# Reading a minibinder interface on a GNAT family N-acetyltransferase

A tryptophan stands out from a strand of this GNAT family N-acetyltransferase, offering its broad ring to a 76-residue minibinder. Around it lie nonpolar patches, scattered charges and an open strand edge.

The target sequence: MNYEIDLDPTDADINEIRQGLVEHNRPFLGAVRHDKVAFYVTEQGKKKAGITAEIIGDWLSIQFLWVDSSIRGTGIGSELLSRVESHAQEVGCHSVLLDTFSFQAKAFYEKHGYQCHMTLENYPSNHSKHYFTKRLV

The starting binder: MDMFDELDELLSGVNPEVAERHREMRARGEPTVDTIQSLIAEALAEPDPSATPEAKFALILFLKWLMRNFASESSQ

A model of the two together, with the target as the first chain:
């Protein structure tokens, strides 16, 4: 039996350990779906905006939302958010979870019916991290 | 203390009525991950007025832990 240090683990190696844990836990609670979804806005093959998310069980977990500065203020961010929420609802999600580092993003998500439950100050230094949820049903 | 006992405490800190329903469900059999996810969603959507940000955050951390430990990757 060897105990080896790895100071630069790959995502694949980390995921192998995670999958071992998931398999160990499965007999107690079953398995939960894990799908990925994204919507993009492209112009001449170049992405100008997008939203990426994961579906984990019946929750949508939003990862990234970005709109290029050249098309900001045109409602595209709201449209992308609406489209990913509608997709999640169609496939049986009842809620959305996200966290974000931007004070501008806080007002945006609150405008769209998200509840802020916690703000971590100085995480990392000079920044804040906000944790939001929203019911879709 | 098992994960269901921990969840009872976390739900009680956010929405005691949801925590009571979880205890009732446990008395009839072990709840599924989907049921647990639904209870957490309900508690966070309508937290008790006395719920602190820290209590809600702890419940969010439990949800994230659950997602990572019970989600299977899609093979597509």
């Amino acid at each position: 039996m060897n105990y080896e240090i790895d100071l630069d683990p790959t995502d694949a190696d980390i995921n192998e350990i995670r999958q071992g844990l998931v398999e160990h836990n499965r007999p107690f609670l079953g398995a939960v779906r894990h799908d990925k979804v994204a919507f993009y806005v492209t112009e001449q093959g170049k992405k100008k905006a997008g939203i990426t998310a994961e579906i984990i069980g019946d929750w949508l977990s939003i990862q990234f939302l970005w709109v290029d500065s050249s098309i900001r203020g045109t409602g595209i961010g709201s449209e992308l958010l609406s489209r990913v929420e509608s997709h999640a609802q169609e496939v049986g999600c009842h809620s959305v979870l996200l966290d974000t580092f931007s004070f501008q993003a806080k007002a945006f998500y609150e405008k769209h019916g998200y509840q802020c439950h916690m703000t971590l100050e100085n995480y990392p230094s000079n920044h804040s991290k906000h944790y939001f949820t929203k019911r879709l049903v | 203390m098992d994960m269901f006992d921990e969840l009872d405490e976390l739900l009680s800190g956010v929405n005691p009525e949801v925590a009571e329903r979880h205890r009732e469900m446990r008395a009839r059999g072990e709840p599924t991950v989907d049921t647990i996810q639904s209870l957490i969603a309900e508690a966070l959507a309508e937290p008790d007025p006395s719920a602190t940000p820290e209590a809600k955050f702890a419940l969010i951390l439990f949800l994230k832990w659950l997602m990572r430990n019970f989600a299977s990757e899609s093979s597509q």

Every complex here is a computed model, so the contacts and binding outcomes are predictions and not measurements. Each design is ranked against the best one so far, which I call the template, and all replacements are in the binder.

## The helical face and its rim

The first design combines Met3Ser and Ile40Thr. Met3, in helix 1, rests on target Leu29, while Ile40, in helix 3, only grazes target Trp59. Computed binding goes down. Ser3 has no lasting contact, Thr40 remains marginal, and binder Phe70 loses its backbone hydrogen bond with target Val32. Less nonpolar cover from helix 1 may be responsible, although either replacement could contribute.

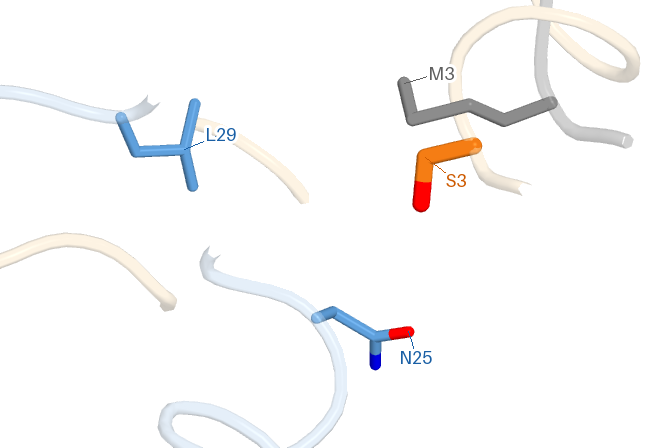
Met3Ser near target Asn25 and Leu29, with the old side chain in gray, the new one in orange and target residues in blue. Dashes in these pictures mark polar contacts in a single prediction; only those that persist from model to model count as bonds in the text.

Lys56Gly replaces a helix 4 lysine that lies against target His117. The predicted loss is large, and the binder has no reliable placement. Glycine removes the contacting side chain and probably loosens the helix too.

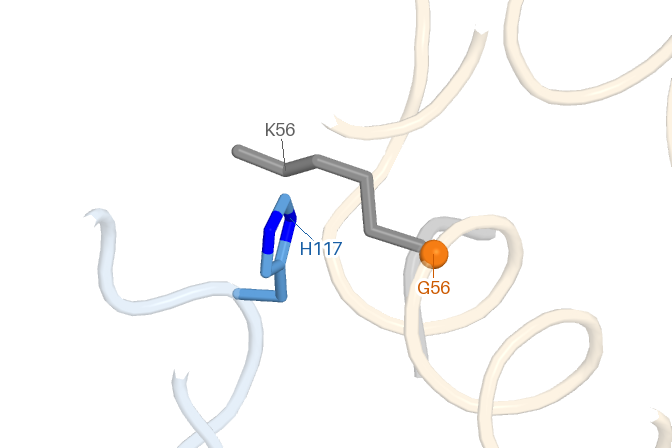
Lys56Gly beside target His117.

Next come Ala41Val, where helix 3 meets target Trp59, and Ile60Leu, where helix 4 meets target His117 and Tyr131. Predicted binding is far weaker, with no dependable complex to inspect. Both replacements stay nonpolar, so I suspect shape: valine adds bulk, and leucine moves a branch point.

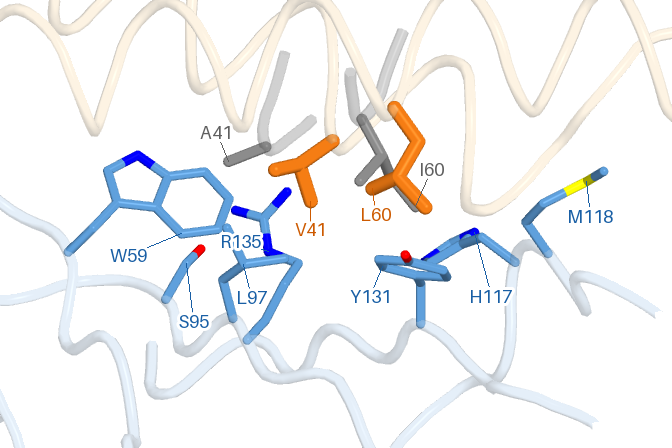
Ile60Leu and Ala41Val among target residues including Trp59, His117 and Tyr131.

Gln37Trp and Met67Ala change two neighbours of target Trp59. Gln37, in helix 3, also hydrogen-bonds to the target backbone at Ile56 and Asp58, and Met67, in helix 4, nestles against target Ile56 and Leu97. Computed binding drops steeply, leaving the docking uncertain. Tryptophan cannot reproduce glutamine's hydrogen bonding, and alanine cannot fill methionine's space. Either could explain the result.

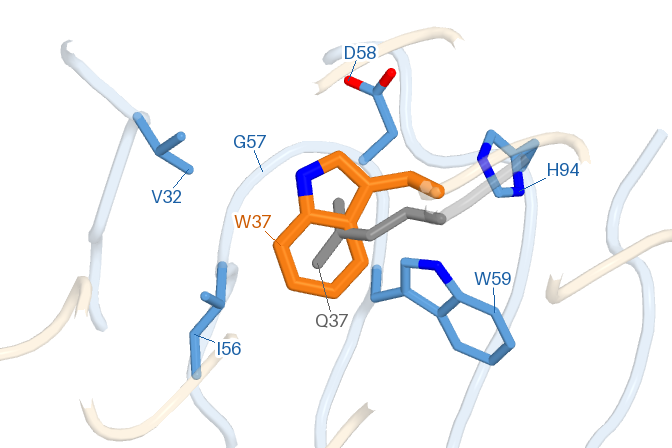
Gln37Trp with nearby target residues, including Ile56, Asp58 and Trp59.

In helix 4, Phe57Lys is paired with Asn69Val. Phe57 sits on target Met118, Leu120 and Tyr131, while Asn69 touches target Leu21 and hydrogen-bonds through its backbone to target Asn25. This brings a large predicted loss and no trustworthy arrangement. A charge on that nonpolar patch is plausibly costly, but valine is also a poor helix former.

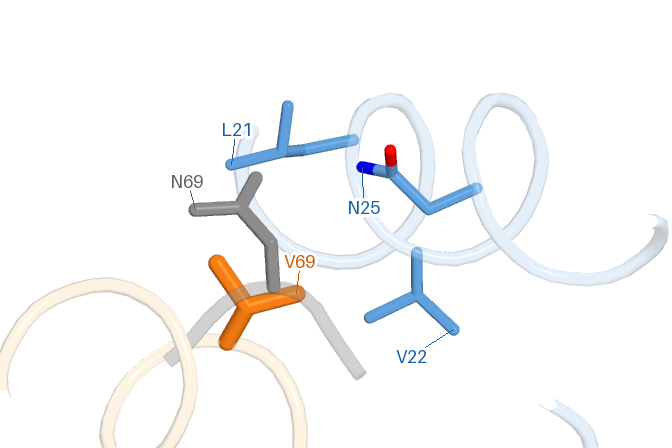
Asn69Val beside target Leu21, Val22 and Asn25.

Glu30Ile alters a loop residue that just brushes target Phe28. Predicted binding is much weaker, and the binder's position becomes unclear. Such a faint contact does not explain the result, though an effect on the binder's own loop is possible.

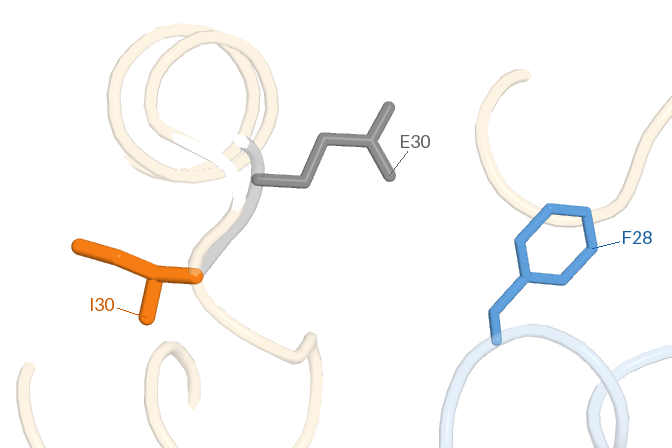
Glu30Ile near target Phe28.

## Helix 4 and the strand beyond it

Phe57Met returns to the ring on the target's Met118 patch, this time with Ala71Gln. Ala71, in the binder's strand, touches target His34 and makes a backbone hydrogen bond to target Arg18. The result is a predicted loss. Met57 keeps the same partners and Gln71 still meets His34, but the Arg18 bond disappears, as does one from binder Ala45 to target Gln115. Those missing bonds or the loss of a flat ring could account for it.

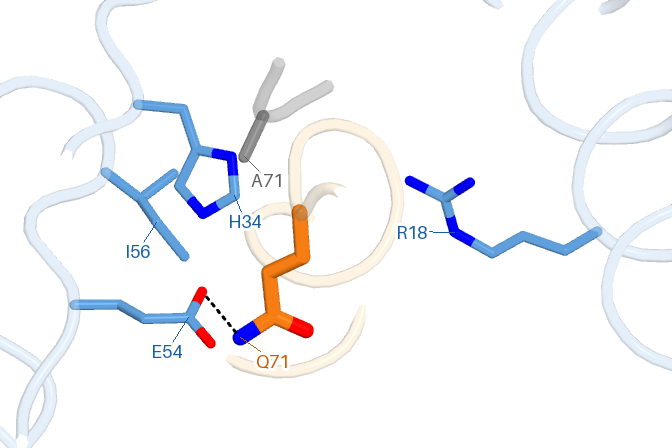
Ala71Gln near target Arg18 and His34, with the old binder laid onto the new pose.

Another design introduces Lys56Tyr and Glu73Tyr. The lysine leans on target His117, and the glutamate, in the strand, on target Gln19. Computed binding falls a long way, and no convincing complex emerges. A rigid ring may fit poorly where either flexible, charged side chain sits.

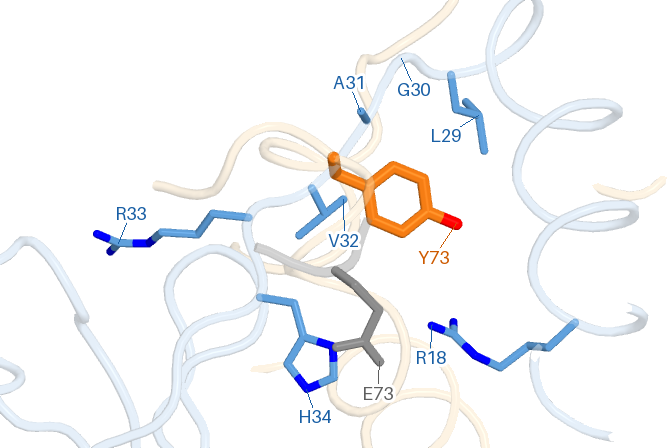
Glu73Tyr near target Arg18, Arg33 and His34, with the variant laid onto the earlier design's pose.

Asn69His on its own changes the residue next to target Leu21 and Asn25. Predicted binding is about the same, so the template stays. His69 hydrogen-bonds to Asn25 and reaches target Val22 and Leu29, while binder Phe70 gives up its backbone bond with target Val32. The exchanges appear to cancel.

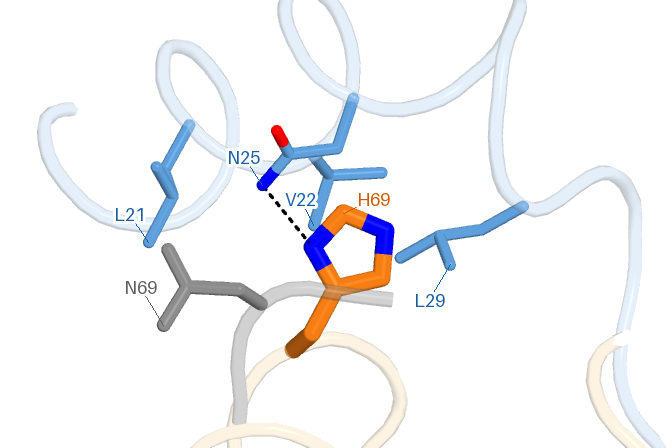
Asn69His among target Leu21, Val22, Asn25 and Leu29.

Ala45Gln comes with Ser74Arg. Ala45, in helix 3, touches target Arg135 and bonds through its backbone to target Gln115. Ser74, in the tail, pairs with the backbone of target His34 and hydrogen-bonds to target Asp35. Computed binding holds roughly level, and neither replacement is kept. Gln45 only skims its partners, and Arg74 loses the serine's bonds and approaches the like charge of target Lys36. The contacts do not explain why this is tolerated.

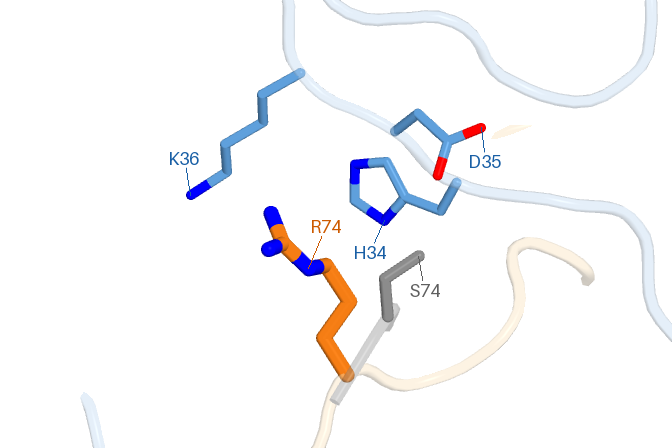
Ser74Arg beside target His34, Asp35 and Lys36.

Phe4Ile and Phe57Tyr replace the helix 1 ring on target Leu29 and the helix 4 ring on target Met118, Leu120 and Tyr131. A large predicted loss follows, without a settled binding mode. The added hydroxyl may suit the nonpolar patch poorly, or helix 1 may need its phenylalanine.

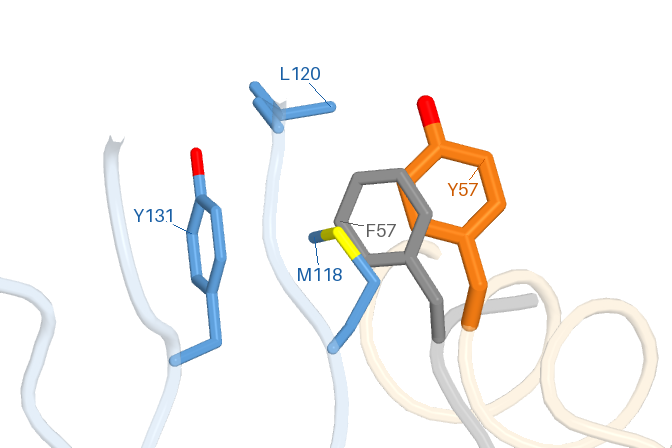
Phe57Tyr against target Met118, Leu120 and Tyr131.

Ser72Ala removes a hydroxyl from a strand residue whose backbone pairs with target Val32 and His34. Computed binding goes up, and this design becomes the template. Ala72 still hydrogen-bonds to both through its backbone, so the contacts offer little explanation. Perhaps a methyl group is easier to shield from water here.

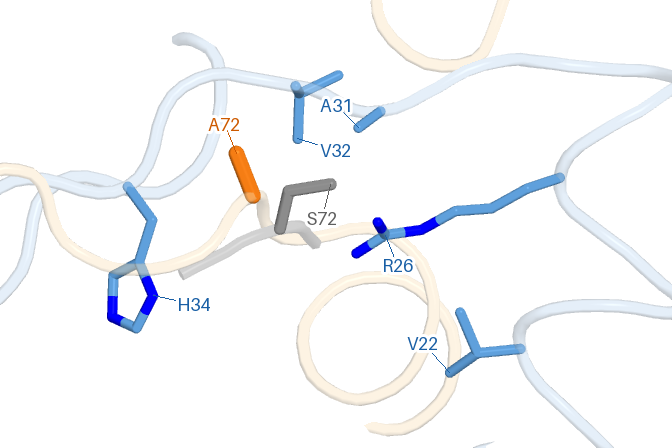
Ser72Ala with surrounding target residues, including Val22, Val32 and His34.

## The flanks of the helical face

Phe4Asp puts a charge in place of the ring on target Leu29, while Glu54Lys reverses a helix 4 charge in faint contact with target Met118. Predicted binding is far weaker, and the complex is poorly defined. Both designs that replace Phe4 fare badly, which suggests its ring matters, but neither isolates it.

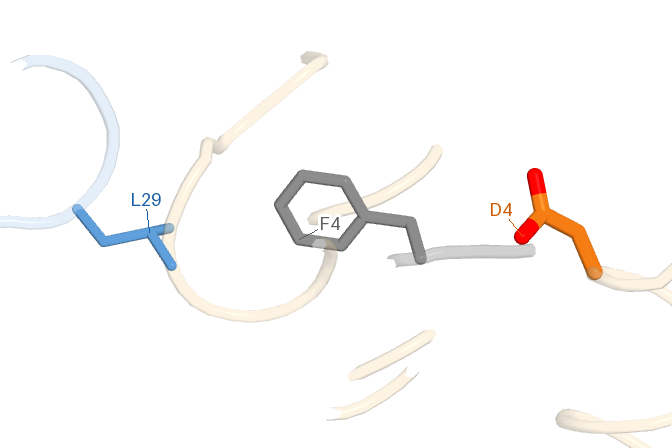
Phe4Asp near target Leu29, with the variant laid onto the earlier design's pose.

Lys56Arg changes the side chain on target His117, and Ala72Ser restores serine opposite target Val32 and His34. Computed binding is essentially unchanged, and the template stands. Arg56 keeps the His117 contact and adds a hydrogen bond to it, while Ser72 adds one to the Val32 backbone. Since alanine ranks above serine when tested alone, arginine may be making up the difference.

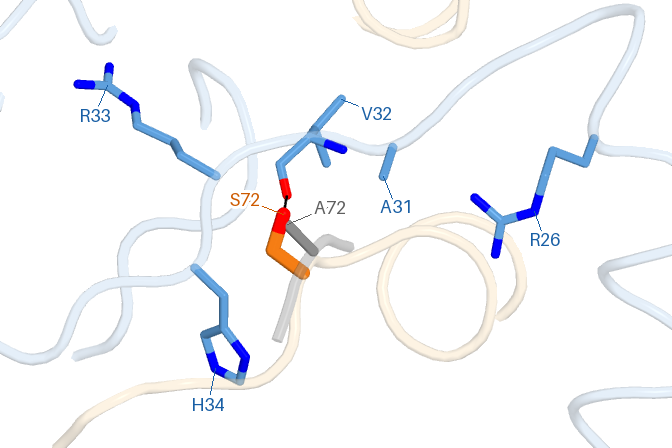
Ala72Ser near target Arg26, Val32 and His34.

With Ala72 in place, Lys56Arg at target His117 is now combined with Glu42Asp, in helix 3, where the glutamate hardly reaches target Arg135. This gives a predicted gain, and both replacements enter the template. Asp42 forms a salt bridge with Arg135, Arg56 lies against His117 without the hydrogen bond, and binder Trp65 and Leu66 meet target Leu29. The shorter acid may position its charge better, and arginine offers histidine a flat surface, but the credit cannot be cleanly divided.

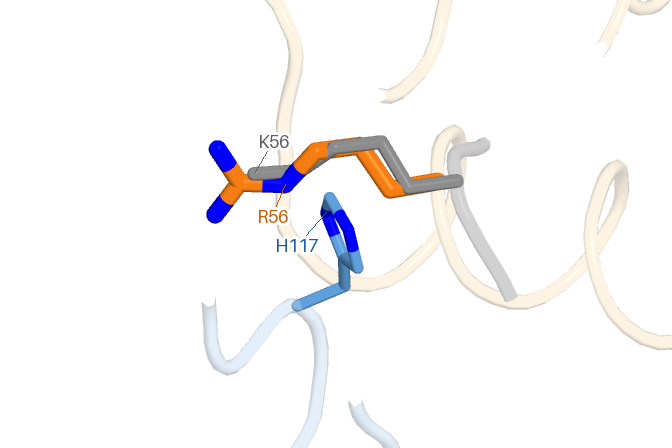
Lys56Arg beside target His117.

Thr32Asp changes a loop residue with no consistent target partner, and Asp34Arg changes a helix 3 acid close to the like charge of target Asp58. Predicted binding is stronger, and both are kept. Arg34 lies along Asp58 and forms a salt bridge, Asp32 merely grazes target Leu29, and binder Val33 gains a backbone bond with that leucine. Turning repulsion into attraction is the likeliest reason, though Asp32 may also contribute.

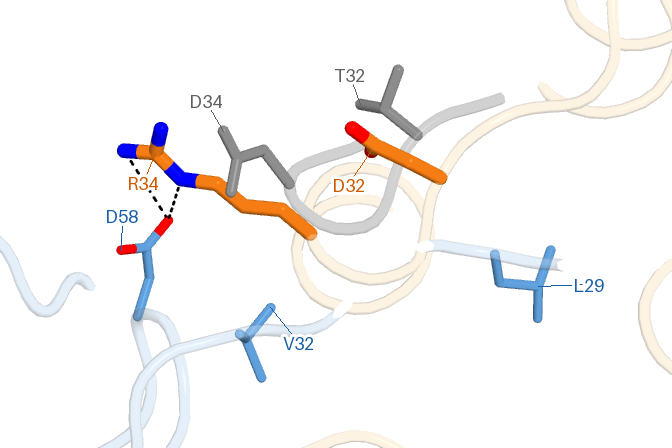
Asp34Arg and Thr32Asp near target Leu29, Val32 and Asp58.

## The whole interface

The best design carries Thr32Asp, Asp34Arg, Glu42Asp, Lys56Arg and Ser72Ala. Its predicted binding is far stronger than that of the starting binder, and its interface is modelled with confidence.

Its sequence: MDMFDELDELLSGVNPEVAERHREMRARGEPDVRTIQSLIADALAEPDPSATPEARFALILFLKWLMRNFAAESSQ

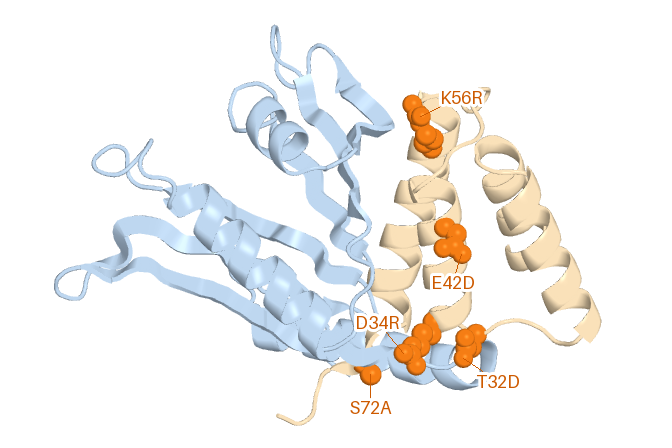
The final complex, with the target in pale blue, the binder in pale orange and the side chains that differ from the start as orange spheres.

The predictions favor a closely fitted centre. Binder Gln37, Ala41, Leu63 and Met67 surround target Trp59, with the glutamine also bonding to the target backbone. Binder Phe57 and Ile60 give nonpolar cover around target Tyr131, as Met3 and Phe4 do at target Leu29. The evidence for these positions comes from contacts and paired replacements, so their individual weights are uncertain.

Along the target's Val32 to His34 strand edge, the models favor backbone pairing, with alanine preferred to serine at binder position 72. Elsewhere they favor complementary charges: binder Arg34 at target Asp58, Asp42 at target Arg135, and the unvaried Lys64 at target Asp99. Target His117 appears to suit a long, basic side chain at binder position 56.

Binder positions 45, 69 and 74 tolerate the replacements tried. The predictions argue against glycine at 56, isoleucine at 30, reshaping the side chains around the target's tryptophan, and placing charges on the nonpolar patches.